The binder covers a mostly helical surface of a DUF1330 domain-containing protein from Cytophagales, where methionine, proline and leucine side chains lie among polar and charged ones. The binder itself is a helical miniprotein of 88 residues.

Target sequence: MLYFTQILFVNEGQEAVFHSFEDRVLPLLQRHRGELLYRVRPLKPAVVATAMGYPYEVHLVTFPTMADFEAYRDDPERLQHMPLKNQSIAKVLLIKGEQLS

Starting binder sequence: GRRLTPDEVLALFARGDYARVAEAAAEVLRAVEAGEEPEEDYVAILYAIFEHFLEEDVPRNPDARRFEGEYRRLRGEFKRLLERVRAR

Here is the predicted structure of the unmutated complex.
Amino acid sequence: MLYFTQILFVNEGQEAVFHSFEDRVLPLLQRHRGELLYRVRPLKPAVVATAMGYPYEVHLVTFPTMADFEAYRDDPERLQHMPLKNQSIAKVLLIKGEQLS
Amino acid sequence: GRRLTPDEVLALFARGDYARVAEAAAEVLRAVEAGEEPEEDYVAILYAIFEHFLEEDVPRNPDARRFEGEYRRLRGEFKRLLERVRAR
Repeated sequence: MLYFTQILFVNEGQEAVFHSFEDRVLPLLQRHRGELLYRVRPLKPAVVATAMGYPYEVHLVTFPTMADFEAYRDDPERLQHMPLKNQSIAKVLLIKGEQLS
Repeated sequence: GRRLTPDEVLALFARGDYARVAEAAAEVLRAVEAGEEPEEDYVAILYAIFEHFLEEDVPRNPDARRFEGEYRRLRGEFKRLLERVRAR
């Protein structure tokens, strides 16, 4: 089981476009055996310290294999929404990991 | 006819049907000129398409380059339209 953490930074004023992107791509996770475990939108006071700016959302997603993640990433239906991603997301930190316990 | 939905326009764009996307955008502009209030979401999605086209498709897709001038004009039109819609 692979665990992916995404720290998502959204361009100011583009939050509605970002939500539109999420509404279209997050449902595709289950097509590729993916699961969204956490989706949090932290308020600024919840960010105690940062060297990267304030995240708009933080996601924790799992996939059984790397091939499952790649199939989701490269899903043609997901890819058709890249204009929404590119307009709204300023940057993403994507971390791949494994559960140790 | 029925106006294309945001999802239909995104699908057309993803297939490289730049002419039909431009037609959909022109229909929005004509409707605005005739006094219709456009949906903010639809205007924003079309604007995002024009931005993506100019930044990603033109450099990488020879078929896109013949539409570059038209899409630059549409981006300018939709930037102004989006600003107007959001100011309301």

All structures and effects on binding here are computed, and none has been tested experimentally. Each variant is compared with the parent sequence, meaning the best design up to that point.

## Glutamine at 52

Binder His52 rests against target Met82 and Pro83 and hydrogen-bonds to Asn86. Does changing histidine 52 to glutamine strengthen binding?

No, predicted binding weakens, and the parent sequence stays. The variant has no reliable modeled placement, but glutamine may be a poor substitute for the packing surface of a ring.

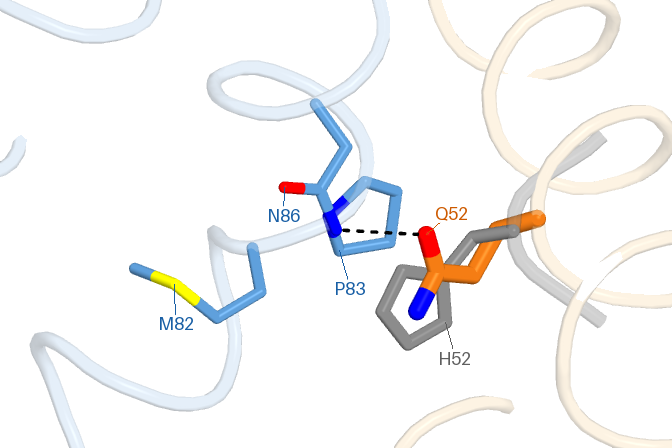
Histidine 52 to glutamine, with the old side chain gray, the new one orange, and target Met82, Pro83 and Asn86 blue. Dashes in these pictures mark polar contacts in a single prediction; a bond that most other predictions lack is treated as absent in the text.

## Asparagine at 10

Leu10, in the binder's first helix, touches target Pro83. What happens when we change leucine 10 to asparagine?

Predicted binding deteriorates sharply, so leucine stays. No dependable arrangement of the complex emerges, and a polar amide probably suits this nonpolar contact badly.

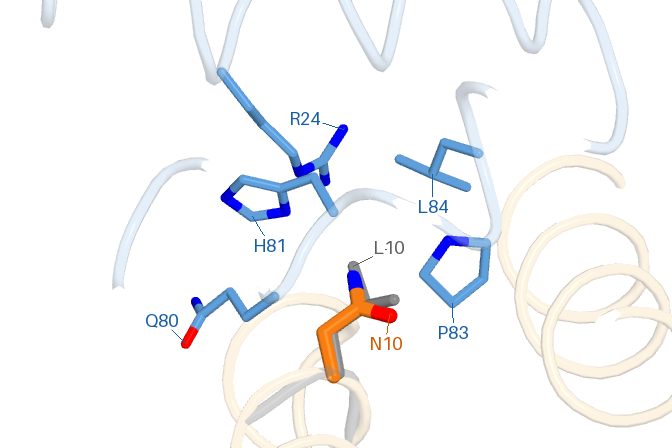
Leucine 10 to asparagine, overlaid on the parent's pose near target Pro83 and Leu84.

## Positions 7 and 51

Binder Asp7 forms a salt bridge with target Arg24, while binder Glu51 grazes target Gln87. What would you expect from aspartate 7 to leucine together with glutamate 51 to histidine?

Expect much weaker binding; neither substitution is kept. The variant cannot be placed with confidence. Leucine cannot form the salt bridge, which may matter, but the two effects are not separated.

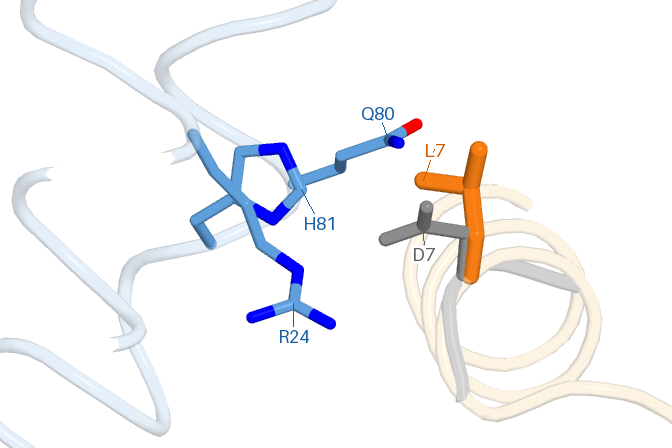
Aspartate 7 to leucine, overlaid on the parent's pose near target Arg24, Gln80 and His81.

## Positions 10 and 52

Binder Leu10 and His52 both contact target Pro83. Can you identify the impact of leucine 10 to aspartate combined with histidine 52 to leucine?

Computed binding strength falls steeply, and the pair is dropped. No trustworthy pose is available. Either the charge at a nonpolar contact or the loss of histidine's ring and hydrogen bond could be responsible.

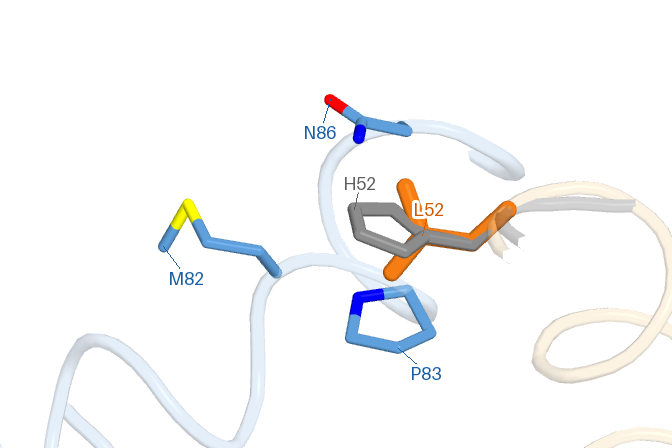
Histidine 52 to leucine, overlaid on the parent's pose near target Met82, Pro83 and Asn86.

## Positions 41 and 47

In the binder's third helix, Asp41 hydrogen-bonds to target Ser20, and Tyr47 lies against target Gln87. Do aspartate 41 to glutamate and tyrosine 47 to histidine together bring stronger binding?

Yes, much stronger binding is predicted, and both enter the parent sequence. Glu41 keeps the hydrogen bond and adds a salt bridge to target Arg24, while His47 only brushes Gln87. Glutamate's longer reach is a plausible cause, though neither substitution is tested alone.

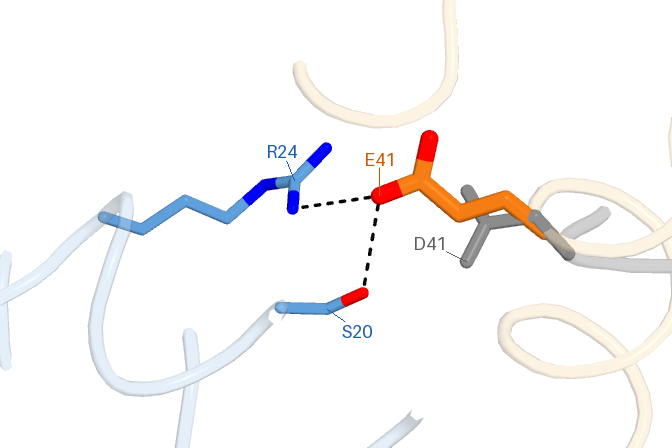
Aspartate 41 to glutamate, beside target Ser20 and Arg24.

## Aspartate at 10

In the new parent sequence, binder Leu10 leans on target Leu84. What happens with leucine 10 to aspartate alone?

Modeled binding deteriorates greatly, and leucine is retained. As with asparagine, no convincing pose results, suggesting that this site needs a hydrophobic side chain.

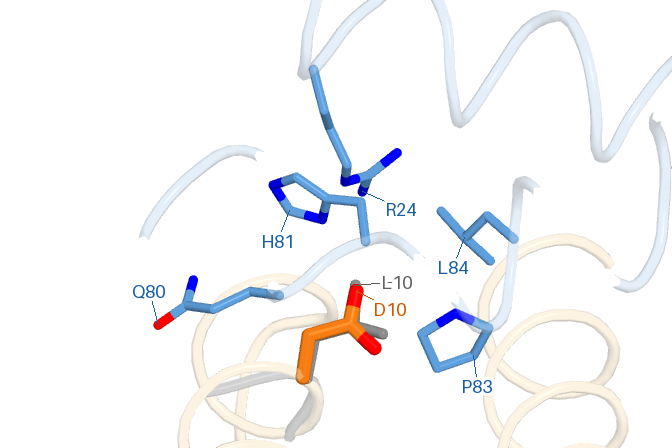
Leucine 10 to aspartate, overlaid on the parent's pose near target Pro83 and Leu84.

## Asparagine at 51

Binder Glu51 makes only glancing contact with target Gln87. What would you expect from glutamate 51 to asparagine?

Expect stronger binding; this substitution is carried forward. Asn51 hydrogen-bonds to Gln87, probably because the shorter, neutral amide is better placed to meet the target's amide.

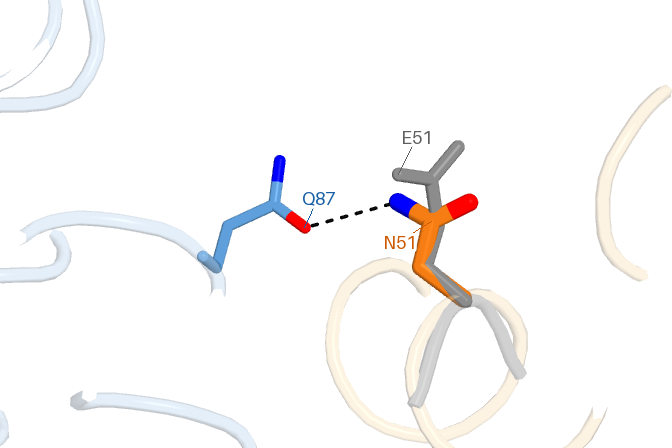
Glutamate 51 to asparagine, beside target Gln87.

## Leucine at 49

Binder Ile49 sits against target Pro83. What is the impact of isoleucine 49 to leucine?

Predicted binding strength decreases, so isoleucine remains. Leu49 still touches Pro83, but binder His52 loses its hydrogen bond to target Asn86, and binder Glu41 comes near the like-charged target Asp23. The different branching may shift how the binder sits.

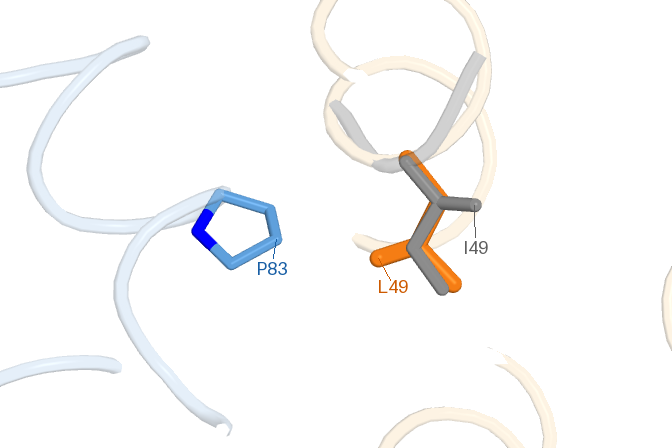
Isoleucine 49 to leucine, beside target Pro83.

## Tyrosine at 45

Binder Ile45 makes a hydrophobic contact with target Leu84. Does isoleucine 45 to tyrosine bring stronger binding?

No, computed binding weakens greatly, and the variant is set aside. Its placement is uncertain, but the large ring may not fit beside Leu84.

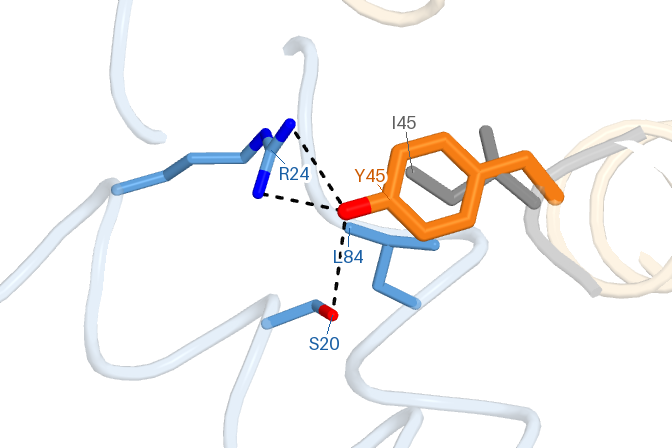
Isoleucine 45 to tyrosine, with target Ser20, Arg24 and Leu84.

## Methionine at 6

Pro6, early in the binder's first helix, scarcely reaches target Arg24. What happens when we change proline 6 to methionine?

Binding is predicted to deteriorate, so proline stays. Met6 makes similarly faint contact, while binder Ile49 loses its packing against target Pro83. Proline may help indirectly by shaping the start of the helix.

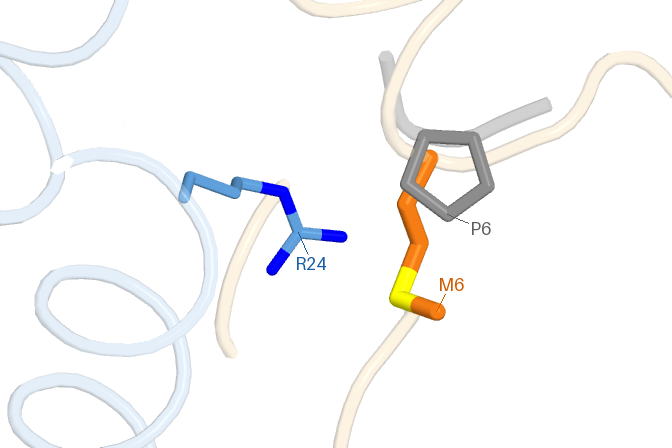
Proline 6 to methionine, near target Arg24.

## Methionine at 45

Return to binder Ile45 and its partner, target Leu84. What would you expect from isoleucine 45 to methionine?

Expect weaker binding, leaving the parent sequence unchanged. Met45 still meets Leu84, so the contacts do not explain the loss. Compact isoleucine may fit better than either flexible methionine or bulky tyrosine.

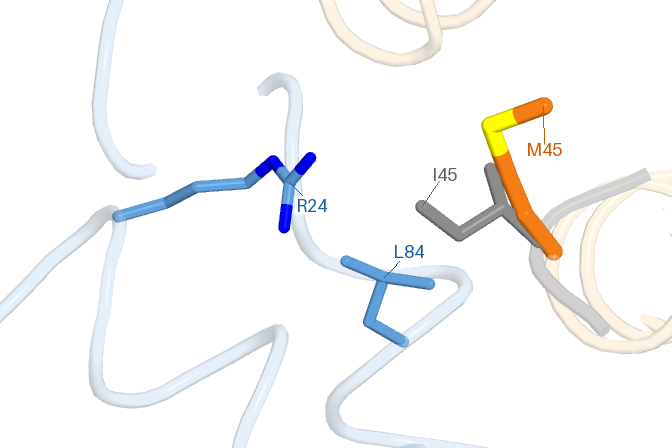
Isoleucine 45 to methionine, with target Arg24 and Leu84.

## Positions 11 and 13

Binder Ala11 skims target Gln80, and binder Phe13 presses on target Pro83. Can you identify the impact of alanine 11 to glutamine plus phenylalanine 13 to valine?

Predicted binding strength drops sharply, and both are discarded. Gln11 still hardly touches Gln80, and Val13 has no lasting target contact. Losing the ring against proline is the likelier cause, although the pairing leaves this unproven.

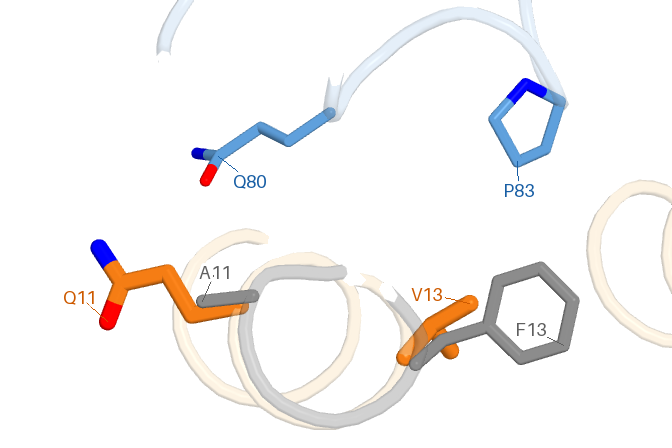
Alanine 11 to glutamine and phenylalanine 13 to valine, with target Gln80 and Pro83.

## Tyrosine at 52

Binder His52 still contacts target Met82 and Pro83 and hydrogen-bonds to Asn86. Does histidine 52 to tyrosine strengthen binding?

Yes, stronger binding is predicted, and tyrosine joins the parent sequence. Tyr52 packs against all three residues without that hydrogen bond. A broader aromatic face seems to more than repay the loss.

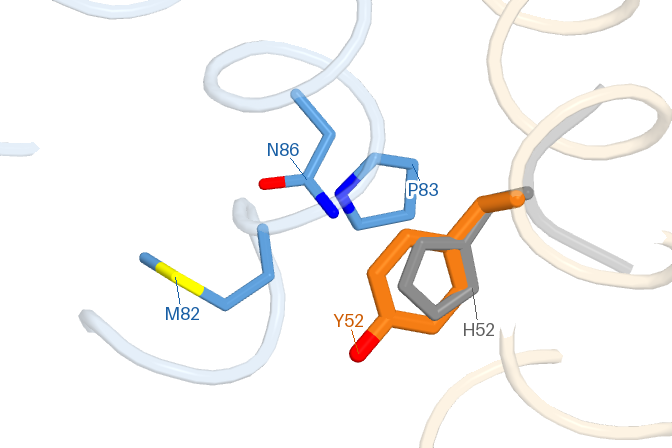
Histidine 52 to tyrosine, beside target Met82, Pro83 and Asn86.

## Leucine at 48

Ala48, in the binder's third helix, lies against target Gln87. What happens with alanine 48 to leucine?

Modeled binding deteriorates severely, so alanine is kept. No reliable pose is found, perhaps because the helix runs too close to the target to admit a larger side chain.

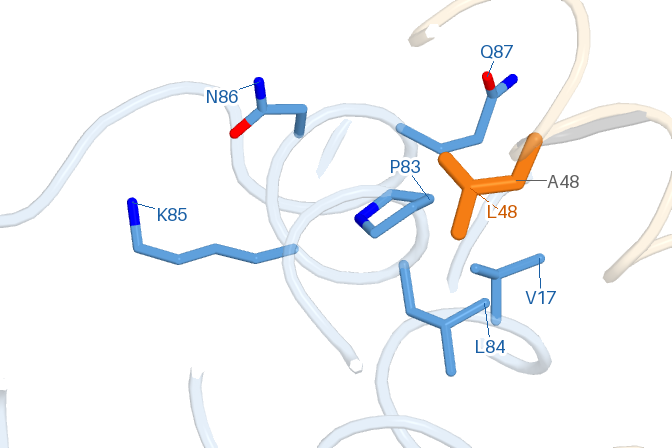
Alanine 48 to leucine, overlaid on the parent's pose near target Val17, Pro83, Leu84 and Gln87.

## Positions 52 and 80

Binder Tyr52 covers target Met82, Pro83 and Asn86, whereas Arg80, in the binder's fourth helix, has no persistent target contact. What would you expect from tyrosine 52 to phenylalanine with arginine 80 to glutamate?

Expect roughly unchanged binding; the parent sequence stands. Phe52 keeps the same packing, and Glu80 likewise finds no steady partner. Unless the effects cancel, tyrosine's hydroxyl appears dispensable.

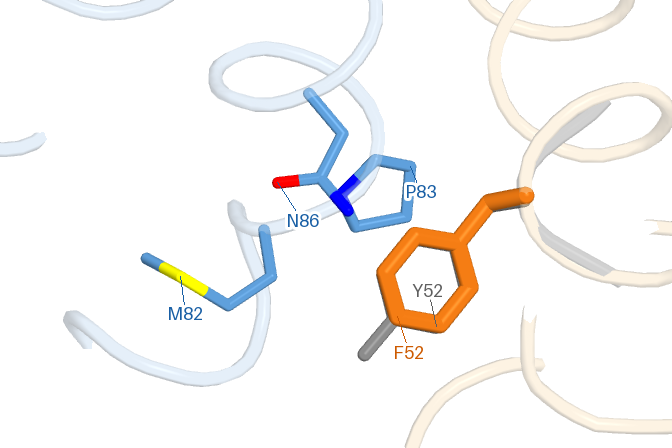
Tyrosine 52 to phenylalanine, beside target Met82, Pro83 and Asn86.

## Glutamine at 48

Consider binder Ala48 again, next to target Gln87. What is the impact of alanine 48 to glutamine?

Computed binding strength decreases greatly, and alanine remains. The pose is again uncertain. Since polar and nonpolar replacements both fare badly, size is the likely problem.

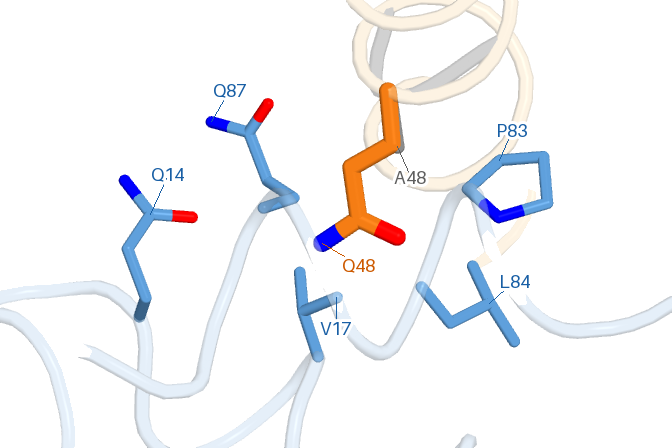
Alanine 48 to glutamine, overlaid on the parent's pose near target Val17, Pro83, Leu84 and Gln87.

## What this target asks of a binder

The best design, predicted to bind far better than the start, carries aspartate 41 to glutamate, tyrosine 47 to histidine, glutamate 51 to asparagine and histidine 52 to tyrosine.

Its sequence: GRRLTPDEVLALFARGDYARVAEAAAEVLRAVEAGEEPEEEYVAILHAIFNYFLEEDVPRNPDARRFEGEYRRLRGEFKRLLERVRAR

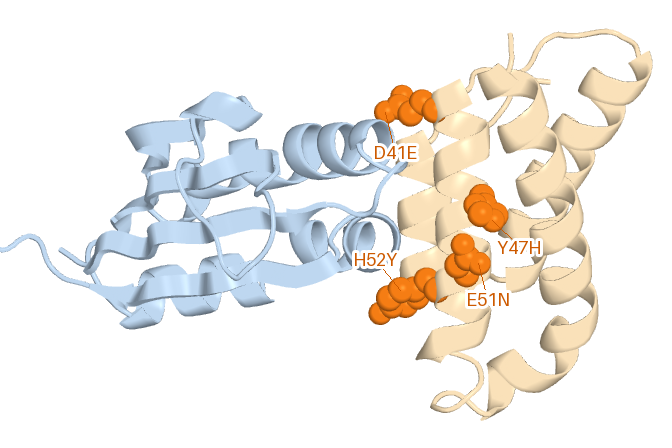
The final complex, with the target pale blue, the binder pale orange, and side chains that differ from the start as orange spheres.

The predictions favor a closely fitted hydrophobic center over target Pro83 and Leu84, built from binder Leu10, Phe13, Ile45 and Ile49. Beside it, they favor a small alanine at binder position 48 and a tyrosine or phenylalanine ring at 52, spanning target Met82, Pro83 and Asn86.

Around that center, the favored design supplies polar partners of suitable length. Binder Asp7 and Glu41 pair with target Arg24, Glu41 also reaches target Ser20, and binder Asn51 hydrogen-bonds to target Gln87. Binder Ala14 touches target Gln80, and binder Arg86 hydrogen-bonds to the backbone of target Gly13, though neither position is varied.

The predictions argue against polar residues at binder position 10, bulk at 48, replacing Pro6 and, less certainly, removing the acid at 7 or the ring at 13. At 45 and 49, even similar hydrophobic replacements lower predicted binding, so shape appears to matter as well as chemistry.